# Mutating a nanobody against a DUF2267 domain-containing protein

Our target is a DUF2267 domain-containing protein from Hyphomicrobiales: MNEIISRIAAAAGISEETALEAVTIILNFLKKDGPQEEVDKVIAAMPGAENLVSAEERGGGMLGNMLGGAMGAMGALNKLTSAGLDMGEIQTVTRELVKVAREHAGDEIVDKVIDGIPGLGQIV

Our starting nanobody, numbered sequentially along its chain: QVQLVESGGGLVQPGGRLRLSCAASGFTDDIYMIQWYRQSPGTERELVAAILLSTGFTDYGDSVKGRFTISRDNAKTTVYLEMNSLKPEDTATYYCSALRATVKYWGRGTQVTVSS

Modelled complex:
């Protein structure tokens, strides 16, 4: 996971702390709103990704409390902006994370995740 | 600096309709999303509707889906919330919010009261 975070941080021109927070937000969004079986396979395929989803859920990733429970792609964008990313950085992080996910889990599973989430294709 | 001004709130009977407006001014060119929230006394702000300005993609909270519609005027930086089939539970202060760069801007809110 550290190598994946460093790669994403370098691609987006952001700190590793910001990249870790952004990836955590995205993985928890996918876990909650994506097709469950396919998302679980992607998370299992990426080293250490399951720790980020569990930690987010245990820590109560609570940007959602202020948002009134909407967790779609629009809610994820709201959380990412609050974490200090602009739209260009969000797009780069998401694209690089998708690329990493394809490398570890294969294109077919990742395509199913992207297709299974309303609005995600509008961002990537 | 972005300024947001909501309008169109008021008192309406159950089953009625209202149209809220959110007018954005200032440095609006890089706003990429506008959202409507609502808050009743003693509750947290609830995200009601959102629109992604680059594509026009919209999303809604479950409690309002099918009754509320968010839209925008592309010639102006004004976003609307059309509220139909209003219920007493829709009574709240409604806020618009704009996301620009890394900053979230808020309006002052407009009151909607649904009561017979």
């Amino acid at each position: 996971m550290n190598e994946i975070i460093s790669r994403i941080a370098a691609a987006a021109g952001i700190s590793e702390e910001t990249a870790l927070e952004a990836v955590t937000i995205i993985l928890n969004f996918l876990k909650k709103d994506g097709p469950q079986e396919e998302v679980d396979k992607v998370i299992a395929a990426m080293p250490g990704a399951e720790n980020l989803v569990s930690a987010e859920e245990r820590g109560g990733g609570m940007l959602g409390n202020m948002l009134g429970g909407a967790m779609g792609a629009m809610g994820a964008l709201n959380k990412l902006t609050s974490a200090g990313l602009d739209m260009g950085e969000i797009q780069t992080v998401t694209r690089e994370l998708v690329k990493v996910a394809r490398e570890h889990a294969g294109d077919e599973i990742v395509d199913k995740v992207i297709d299974g989430i309303p609005g995600l294709g509008q961002i990537v | 600096q972005v300024q947001l001004v909501e309008s169109g709130g008021g008192l309406v009977q159950p089953g009625g309709r209202l149209r809220l407006s959110c007018a954005a001014s200032g440095f609006t060119d890089d706003i990429y999303m506008i959202q409507w929230y609502r808050q009743s006394p003693g509750t947290e702000r609830e995200l009601v509707a959102a629109i992604l300005l680059s594509t026009g993609f919209t999303d809604y909270g479950d409690s309002v889906k099918g009754r509320f519609t968010i839209s925008r005027d592309n010639a102006k930086t004004t976003v609307y919330l059309e509220m139909n089939s209003l219920k007493p539970e829709d009574t709240a202060t409604y806020y618009c919010s704009a996301l620009r760069a890394t900053v979230k801007y808020w309006g002052r809110g407009t009151q909607v009261t649904v009561s017979s």

Every structure and binding effect here is computed rather than measured, and could be mistaken.

Step 1. We begin with Y32S in the nanobody's CDR1. The starting design has no reliable placement on the target, so we cannot say what Tyr32 touches. The prediction flags this mutation as making little difference to affinity. The serine variant cannot be placed either, and the starting design remains the parent.

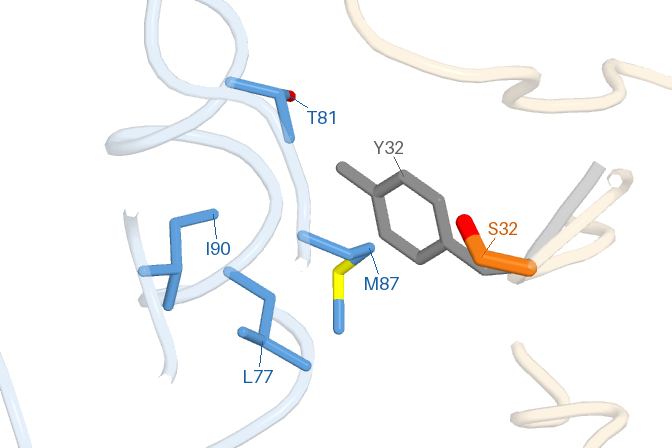
Y32S near target Leu77, Thr81, Met87 and Ile90, with the old side chain gray, the new one orange and the target's residues blue. Here and below, any dashes link polar atoms that lie close in one sampled model; the description keeps to bonds found in a majority of the models.

Step 2. Next comes Q35N/F57H/A101G, one mutation in each CDR, again with no starting contacts to go on. By the prediction, the combination appears to boost binding, and it becomes the parent. We now have a credible complex: Asn35 hydrogen-bonds to target Asn78, His57 rests against target Met74, Pro118 and Gly119, and Gly101 grazes target Thr81, Leu85 and Asp86. The paired amides may help fix the orientation, but we cannot credit any single mutation.

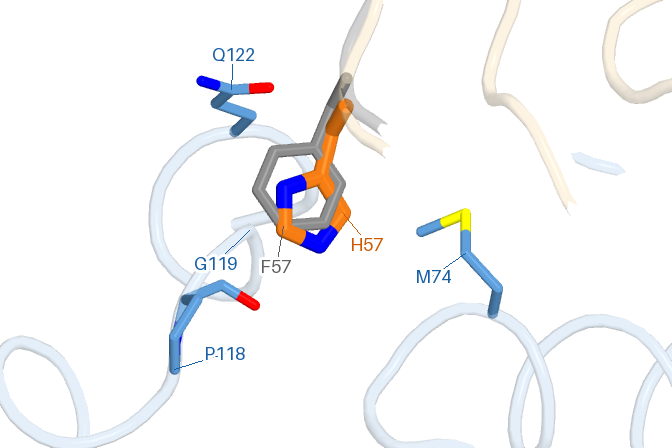
F57H beside target Met74, Pro118, Gly119 and Gln122.

Step 3. D59Y changes a CDR2 aspartate that lies against target Met71, Gly72 and Met74 and hydrogen-bonds to the backbone of Ala73 and Met74. The variant's predicted binding falls far below the parent's. No dependable complex remains. A small carboxylate suits the exposed backbone NH groups at the start of a helix, and a bulky ring probably cannot substitute.

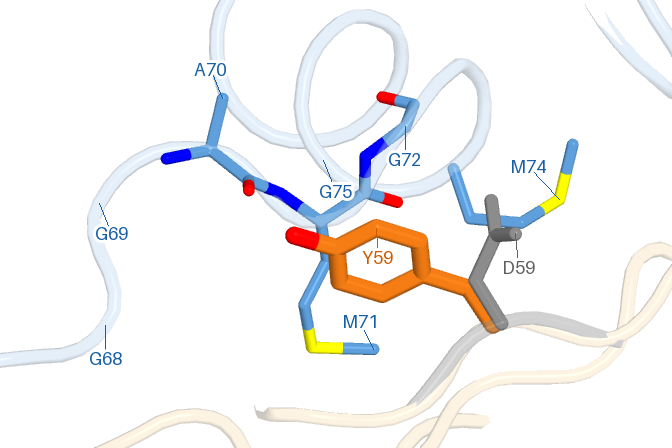
D59Y laid onto the parent's pose, with the target stretch from Gly68 to Gly75.

Step 4. Now take Y32L/L52I/L99Q. Tyr32 hydrogen-bonds to target Thr81 and touches Met87, Leu52 in CDR2 meets target Met74, and Leu99 in CDR3 meets target Asn78 and Thr81. The computed effect on binding is strongly negative. The nanobody loses its defined position, and we cannot separate the lost hydroxyl, the altered branching and the added polarity.

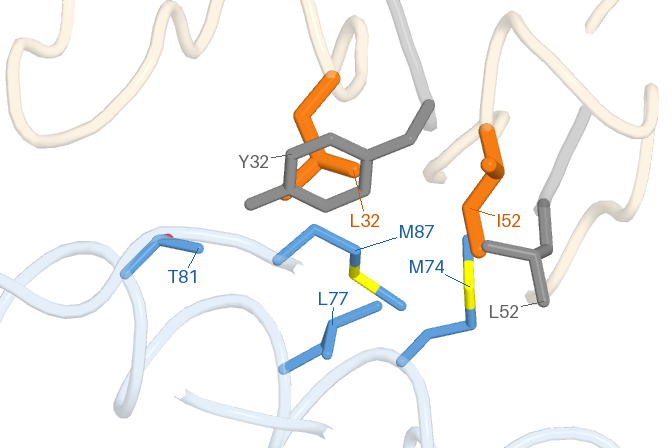
Y32L and L52I with target Met74, Leu77, Thr81 and Met87.

Step 5. Y32R/L52V/L99M revisits those residues and their contacts with target Met74, Asn78, Thr81 and Met87. Under these mutations, predicted affinity goes down sharply. Again the placement is uncertain. A new charge, a shorter side chain or a more flexible one could each disturb the fit.

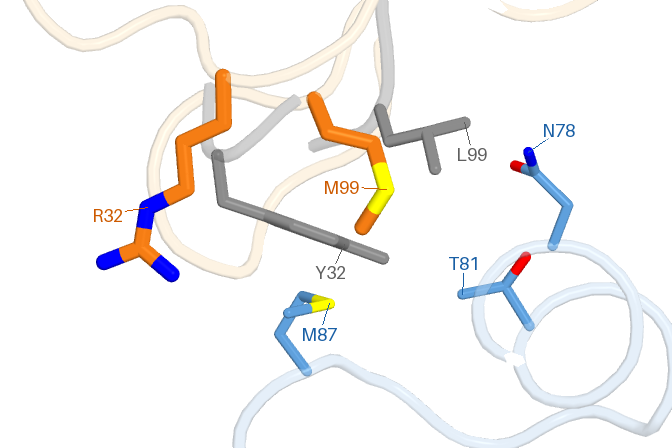
Y32R and L99M with target Asn78, Thr81 and Met87.

Step 6. Consider L99S alone, replacing the leucine that leans on target Asn78 and Thr81. In the model it greatly worsens binding. No convincing arrangement survives, which suggests that a small polar group gives too little nonpolar cover to this part of the helix.

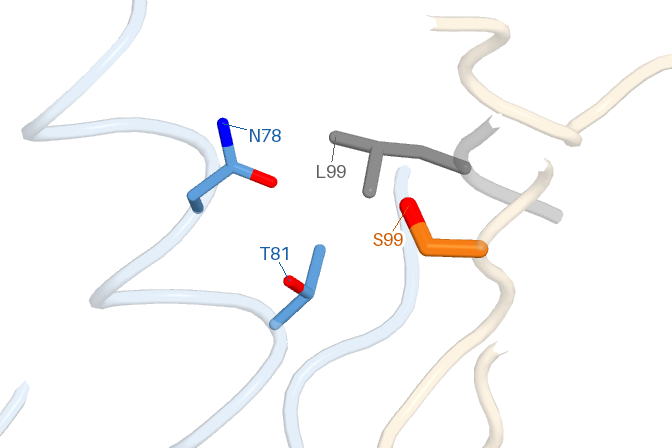
L99S opposite target Asn78 and Thr81.

Step 7. L99V changes the same leucine, still against target Asn78 and Thr81. The prediction flags a possible affinity gain, and this becomes the parent. Val99 keeps only the Thr81 contact, while the nanobody's Met33 picks up Asn78 and its Thr55 loses a hydrogen bond to target Gln122. A compact hydrocarbon may supply the cover that serine lacks while letting its neighbors settle closer.

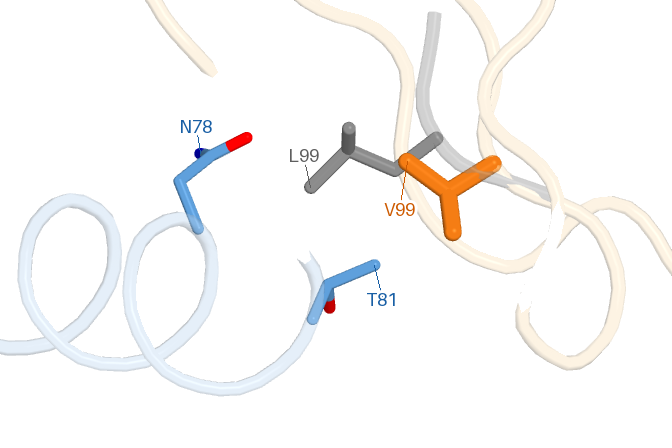
L99V opposite target Asn78 and Thr81.

Step 8. A50V enlarges a CDR2 alanine that sits against target Met74. According to the calculation, it appears to compromise binding severely. The variant has no trustworthy docking position, so I infer that there is little room for extra methyl groups beside the methionine.

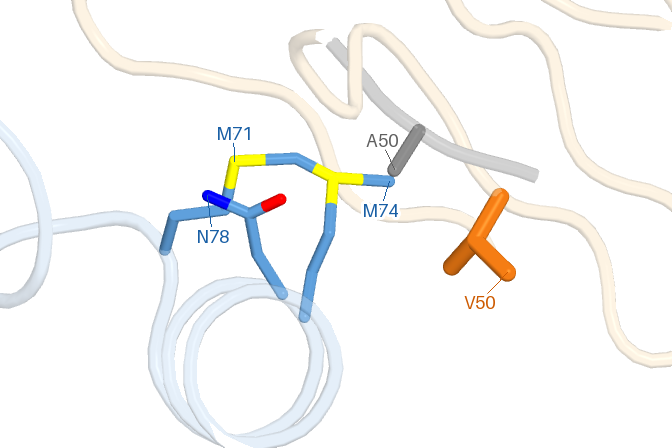
A50V with target Met71, Met74 and Asn78.

Step 9. In Y32F/I51F/T102Y, we change Tyr32, which contacts target Thr81 and Met87, Ile51 in CDR2, which just brushes target Met74, and Thr102 in CDR3, which meets target Asp86. The variant's modelled binding badly underperforms the parent's. We get no reliable interface to inspect. The added bulk at 51 or 102 may be responsible, as may the missing hydroxyl at 32.

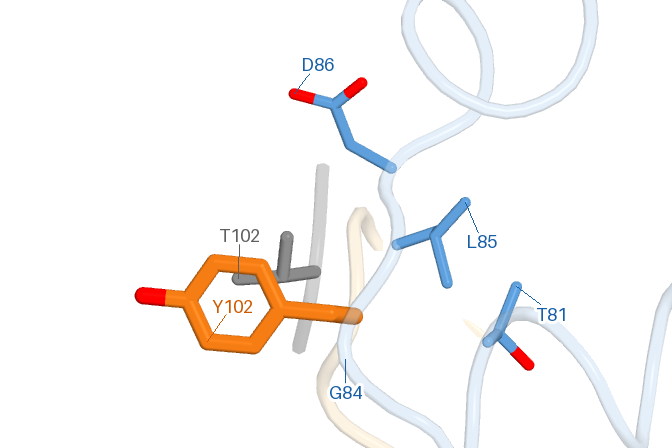
T102Y with target Thr81, Gly84, Leu85 and Asp86.

Step 10. I51V trims the isoleucine that only brushes target Met74. The predicted effect on binding is about neutral, and we keep the parent. Valine makes the same marginal contact, so the missing carbon probably contributes little to the interface.

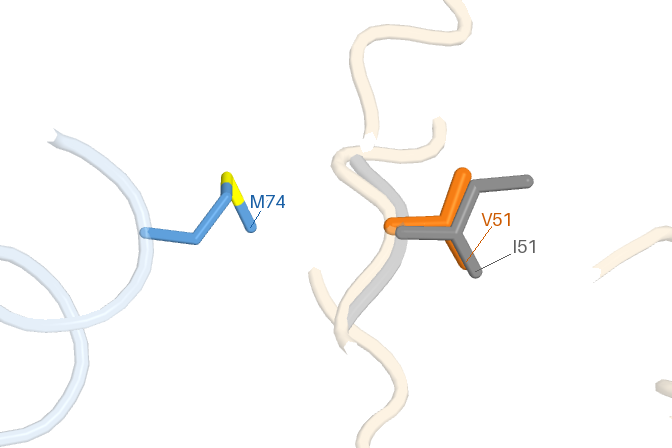
I51V near target Met74.

Step 11. A50S/L52A/D59E changes a cluster of residues touching target Met74, including the aspartate that bonds to the target backbone. Under this combination, expected affinity drops steeply. The complex becomes undefined. Glutamate keeps the charge but may overreach the backbone, while the other mutations reduce the nonpolar surface around the methionine. Any of them could matter.

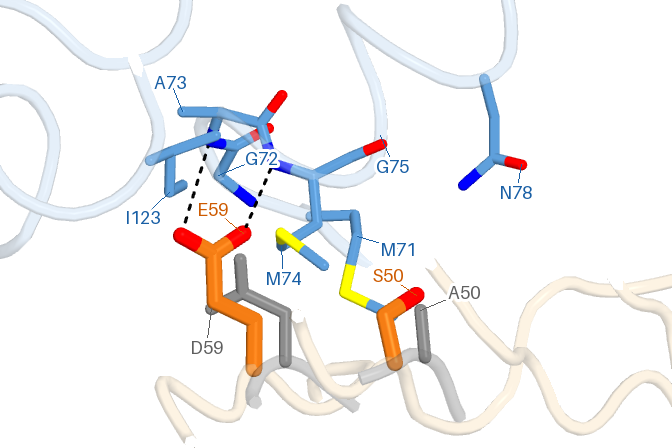
D59E and A50S with target Met71 through Gly75, Asn78 and Ile123.

Step 12. Consider T55P, at a CDR2 threonine resting on target Gln122. It is predicted to worsen binding. Proline scarcely reaches Gln122, and the nanobody's His57 loses contact with target Gly119. Proline's constrained backbone probably reshapes the loop and eases it away from the target.

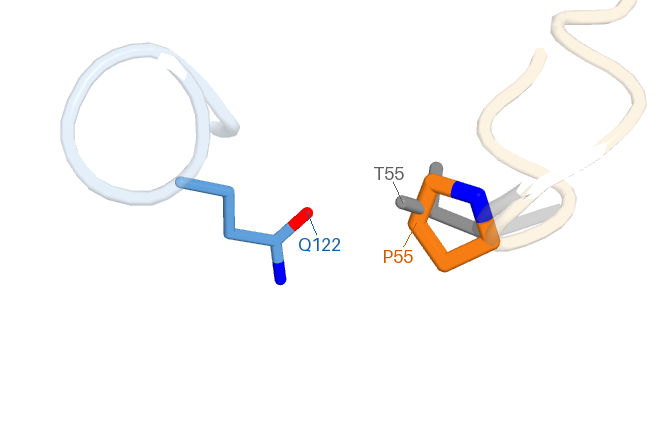
T55P beside target Gln122.

Step 13. With Y32F/L52I/T102L, we change Tyr32 at target Thr81 and Met87, Leu52 at target Met74, and Thr102 at target Asp86. The prediction flags a possible large affinity loss. No placement is convincing. Both variants containing L52I fare poorly, as do both containing Y32F, but neither mutation is ever tested alone.

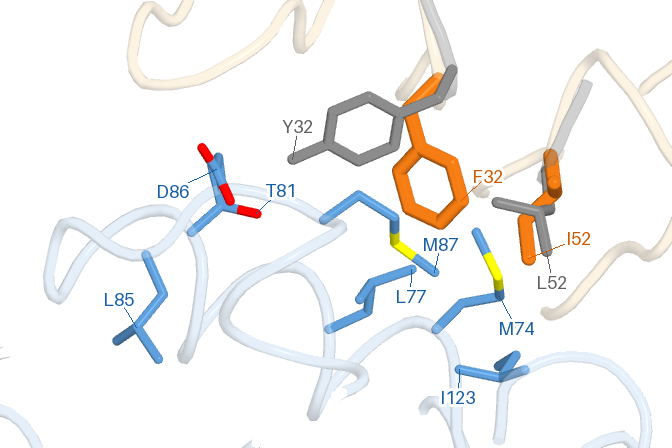
Y32F and L52I laid onto the parent's pose, with target residues including Met74, Leu77, Thr81 and Met87.

Step 14. N35Q/I51W/T58L lengthens the asparagine bonded to target Asn78 and enlarges two CDR2 residues that graze target Met74. In the calculation, this appears to weaken binding greatly. The docking is again unresolved. The poorly placed starting design also has Gln35, which hints that amide length matters, although tryptophan could be disruptive by itself.

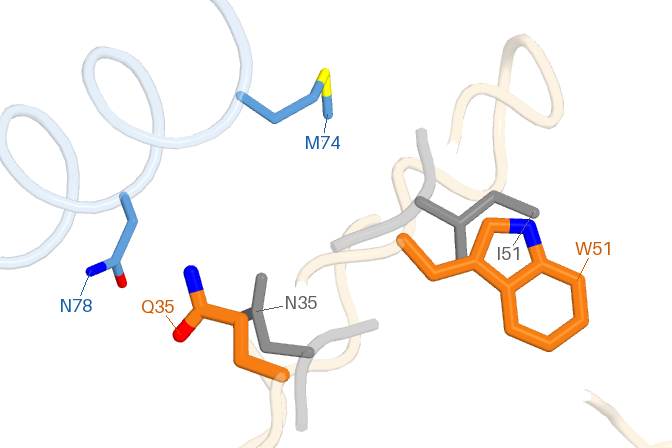
N35Q and I51W with target Met74 and Asn78.

Step 15. H57Q replaces the ring lying against target Met74 and Gly119. The variant's predicted binding underperforms the parent's. Gln57 keeps Met74 but loses Gly119, although the nanobody's Thr102 gains a contact with target Gly84. A flat ring may bridge the helix and the glycine's loop better than a flexible amide does.

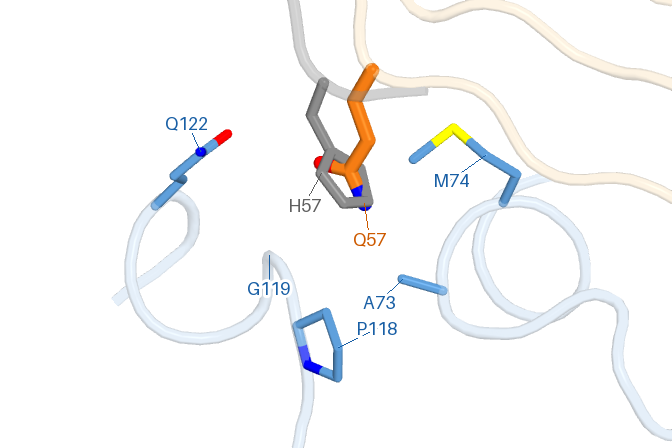
H57Q with target Ala73, Met74, Pro118, Gly119 and Gln122.

Step 16. Now we try Y32S/T58A/T102H. Tyr32 contacts target Thr81 and Met87, Thr58 skims target Met74, and Thr102 meets target Asp86. The computed effect on binding is positive, giving us a new parent. Ser32 keeps Met87, Ala58 still skims Met74, and the nanobody's Met33 gains Thr81. His102 lies along target Leu85 and Asp86 and hydrogen-bonds to Glu89 and the Gly84 backbone. Those bonds are a plausible reason, though no mutation is isolated. Notice that Tyr32's hydrogen bond is dispensable here, so its loss need not explain the earlier setbacks.

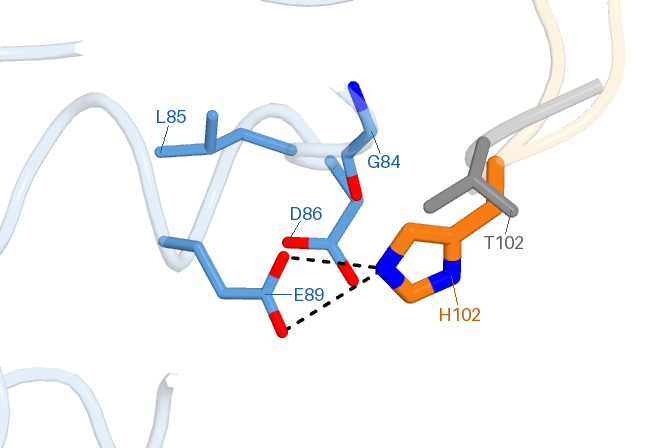
T102H with target Gly84, Leu85, Asp86 and Glu89.

Step 17. K104H replaces a CDR3 lysine in only glancing contact with target Asn78, Thr81 and Ser82. Under this mutation, predicted affinity goes up, and we carry it forward. His104 sits against Thr81 and hydrogen-bonds to it and to both the side chain and backbone of Ser82. His102 now rests on target Gly84 but gives up Asp86 and Glu89, and the nanobody's Leu47 loses target Asn78. A compact ring that can donate and accept hydrogen bonds probably suits these hydroxyls better than a long, mobile lysine.

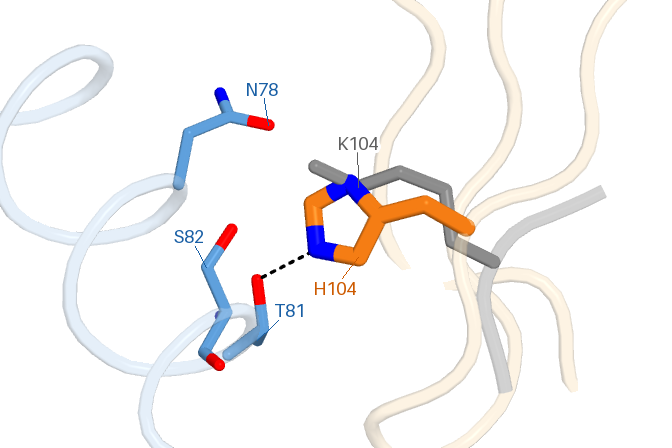
K104H with target Asn78, Thr81 and Ser82.

That gives us the best design, Y32S/Q35N/F57H/T58A/L99V/A101G/T102H/K104H, with a confidently modelled interface and predicted binding far better than the start's: QVQLVESGGGLVQPGGRLRLSCAASGFTDDISMINWYRQSPGTERELVAAILLSTGHADYGDSVKGRFTISRDNAKTTVYLEMNSLKPEDTATYYCSAVRGHVHYWGRGTQVTVSS

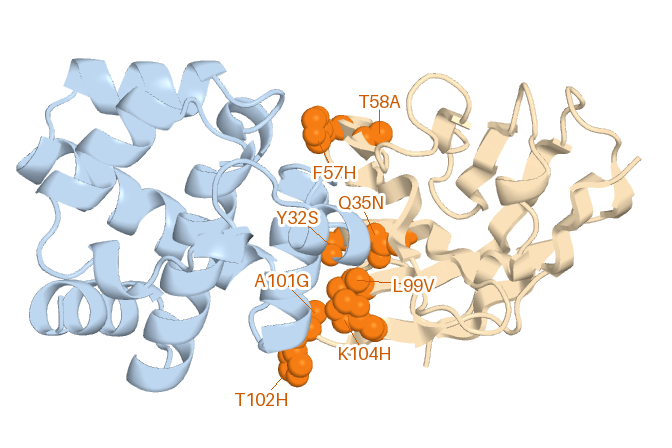
The final complex, with the target pale blue, the nanobody pale orange and the side chains that differ from the start as orange spheres.

So what does this target want? The predictions favor a close fit around its Met74, supplied by the nanobody's Met33, a small Ala50, Leu52 and a histidine ring at 57 that also reaches target Gly119. They favor a short carboxylate at 59 for the backbone of target Ala73 and Met74, with framework Leu47 and Asp62 meeting target Met71 and Ala70, respectively.

Further along the helix, they favor a short amide at nanobody position 35 for target Asn78, a compact nonpolar residue at 99 for Thr81, and histidine at 104 for Thr81 and Ser82. Ser32 and His102 reach target Met87 and Gly84. The evidence for 32, 35, 52 and 102 comes from combined mutations, while 33, 47 and 62 are never varied.

The predictions argue against valine at 50, proline at 55, glutamine at 57, tyrosine at 59 and serine at 99. Overall, they favor snug nonpolar contacts alongside polar groups of just the reach needed to meet the target's backbone and side chains.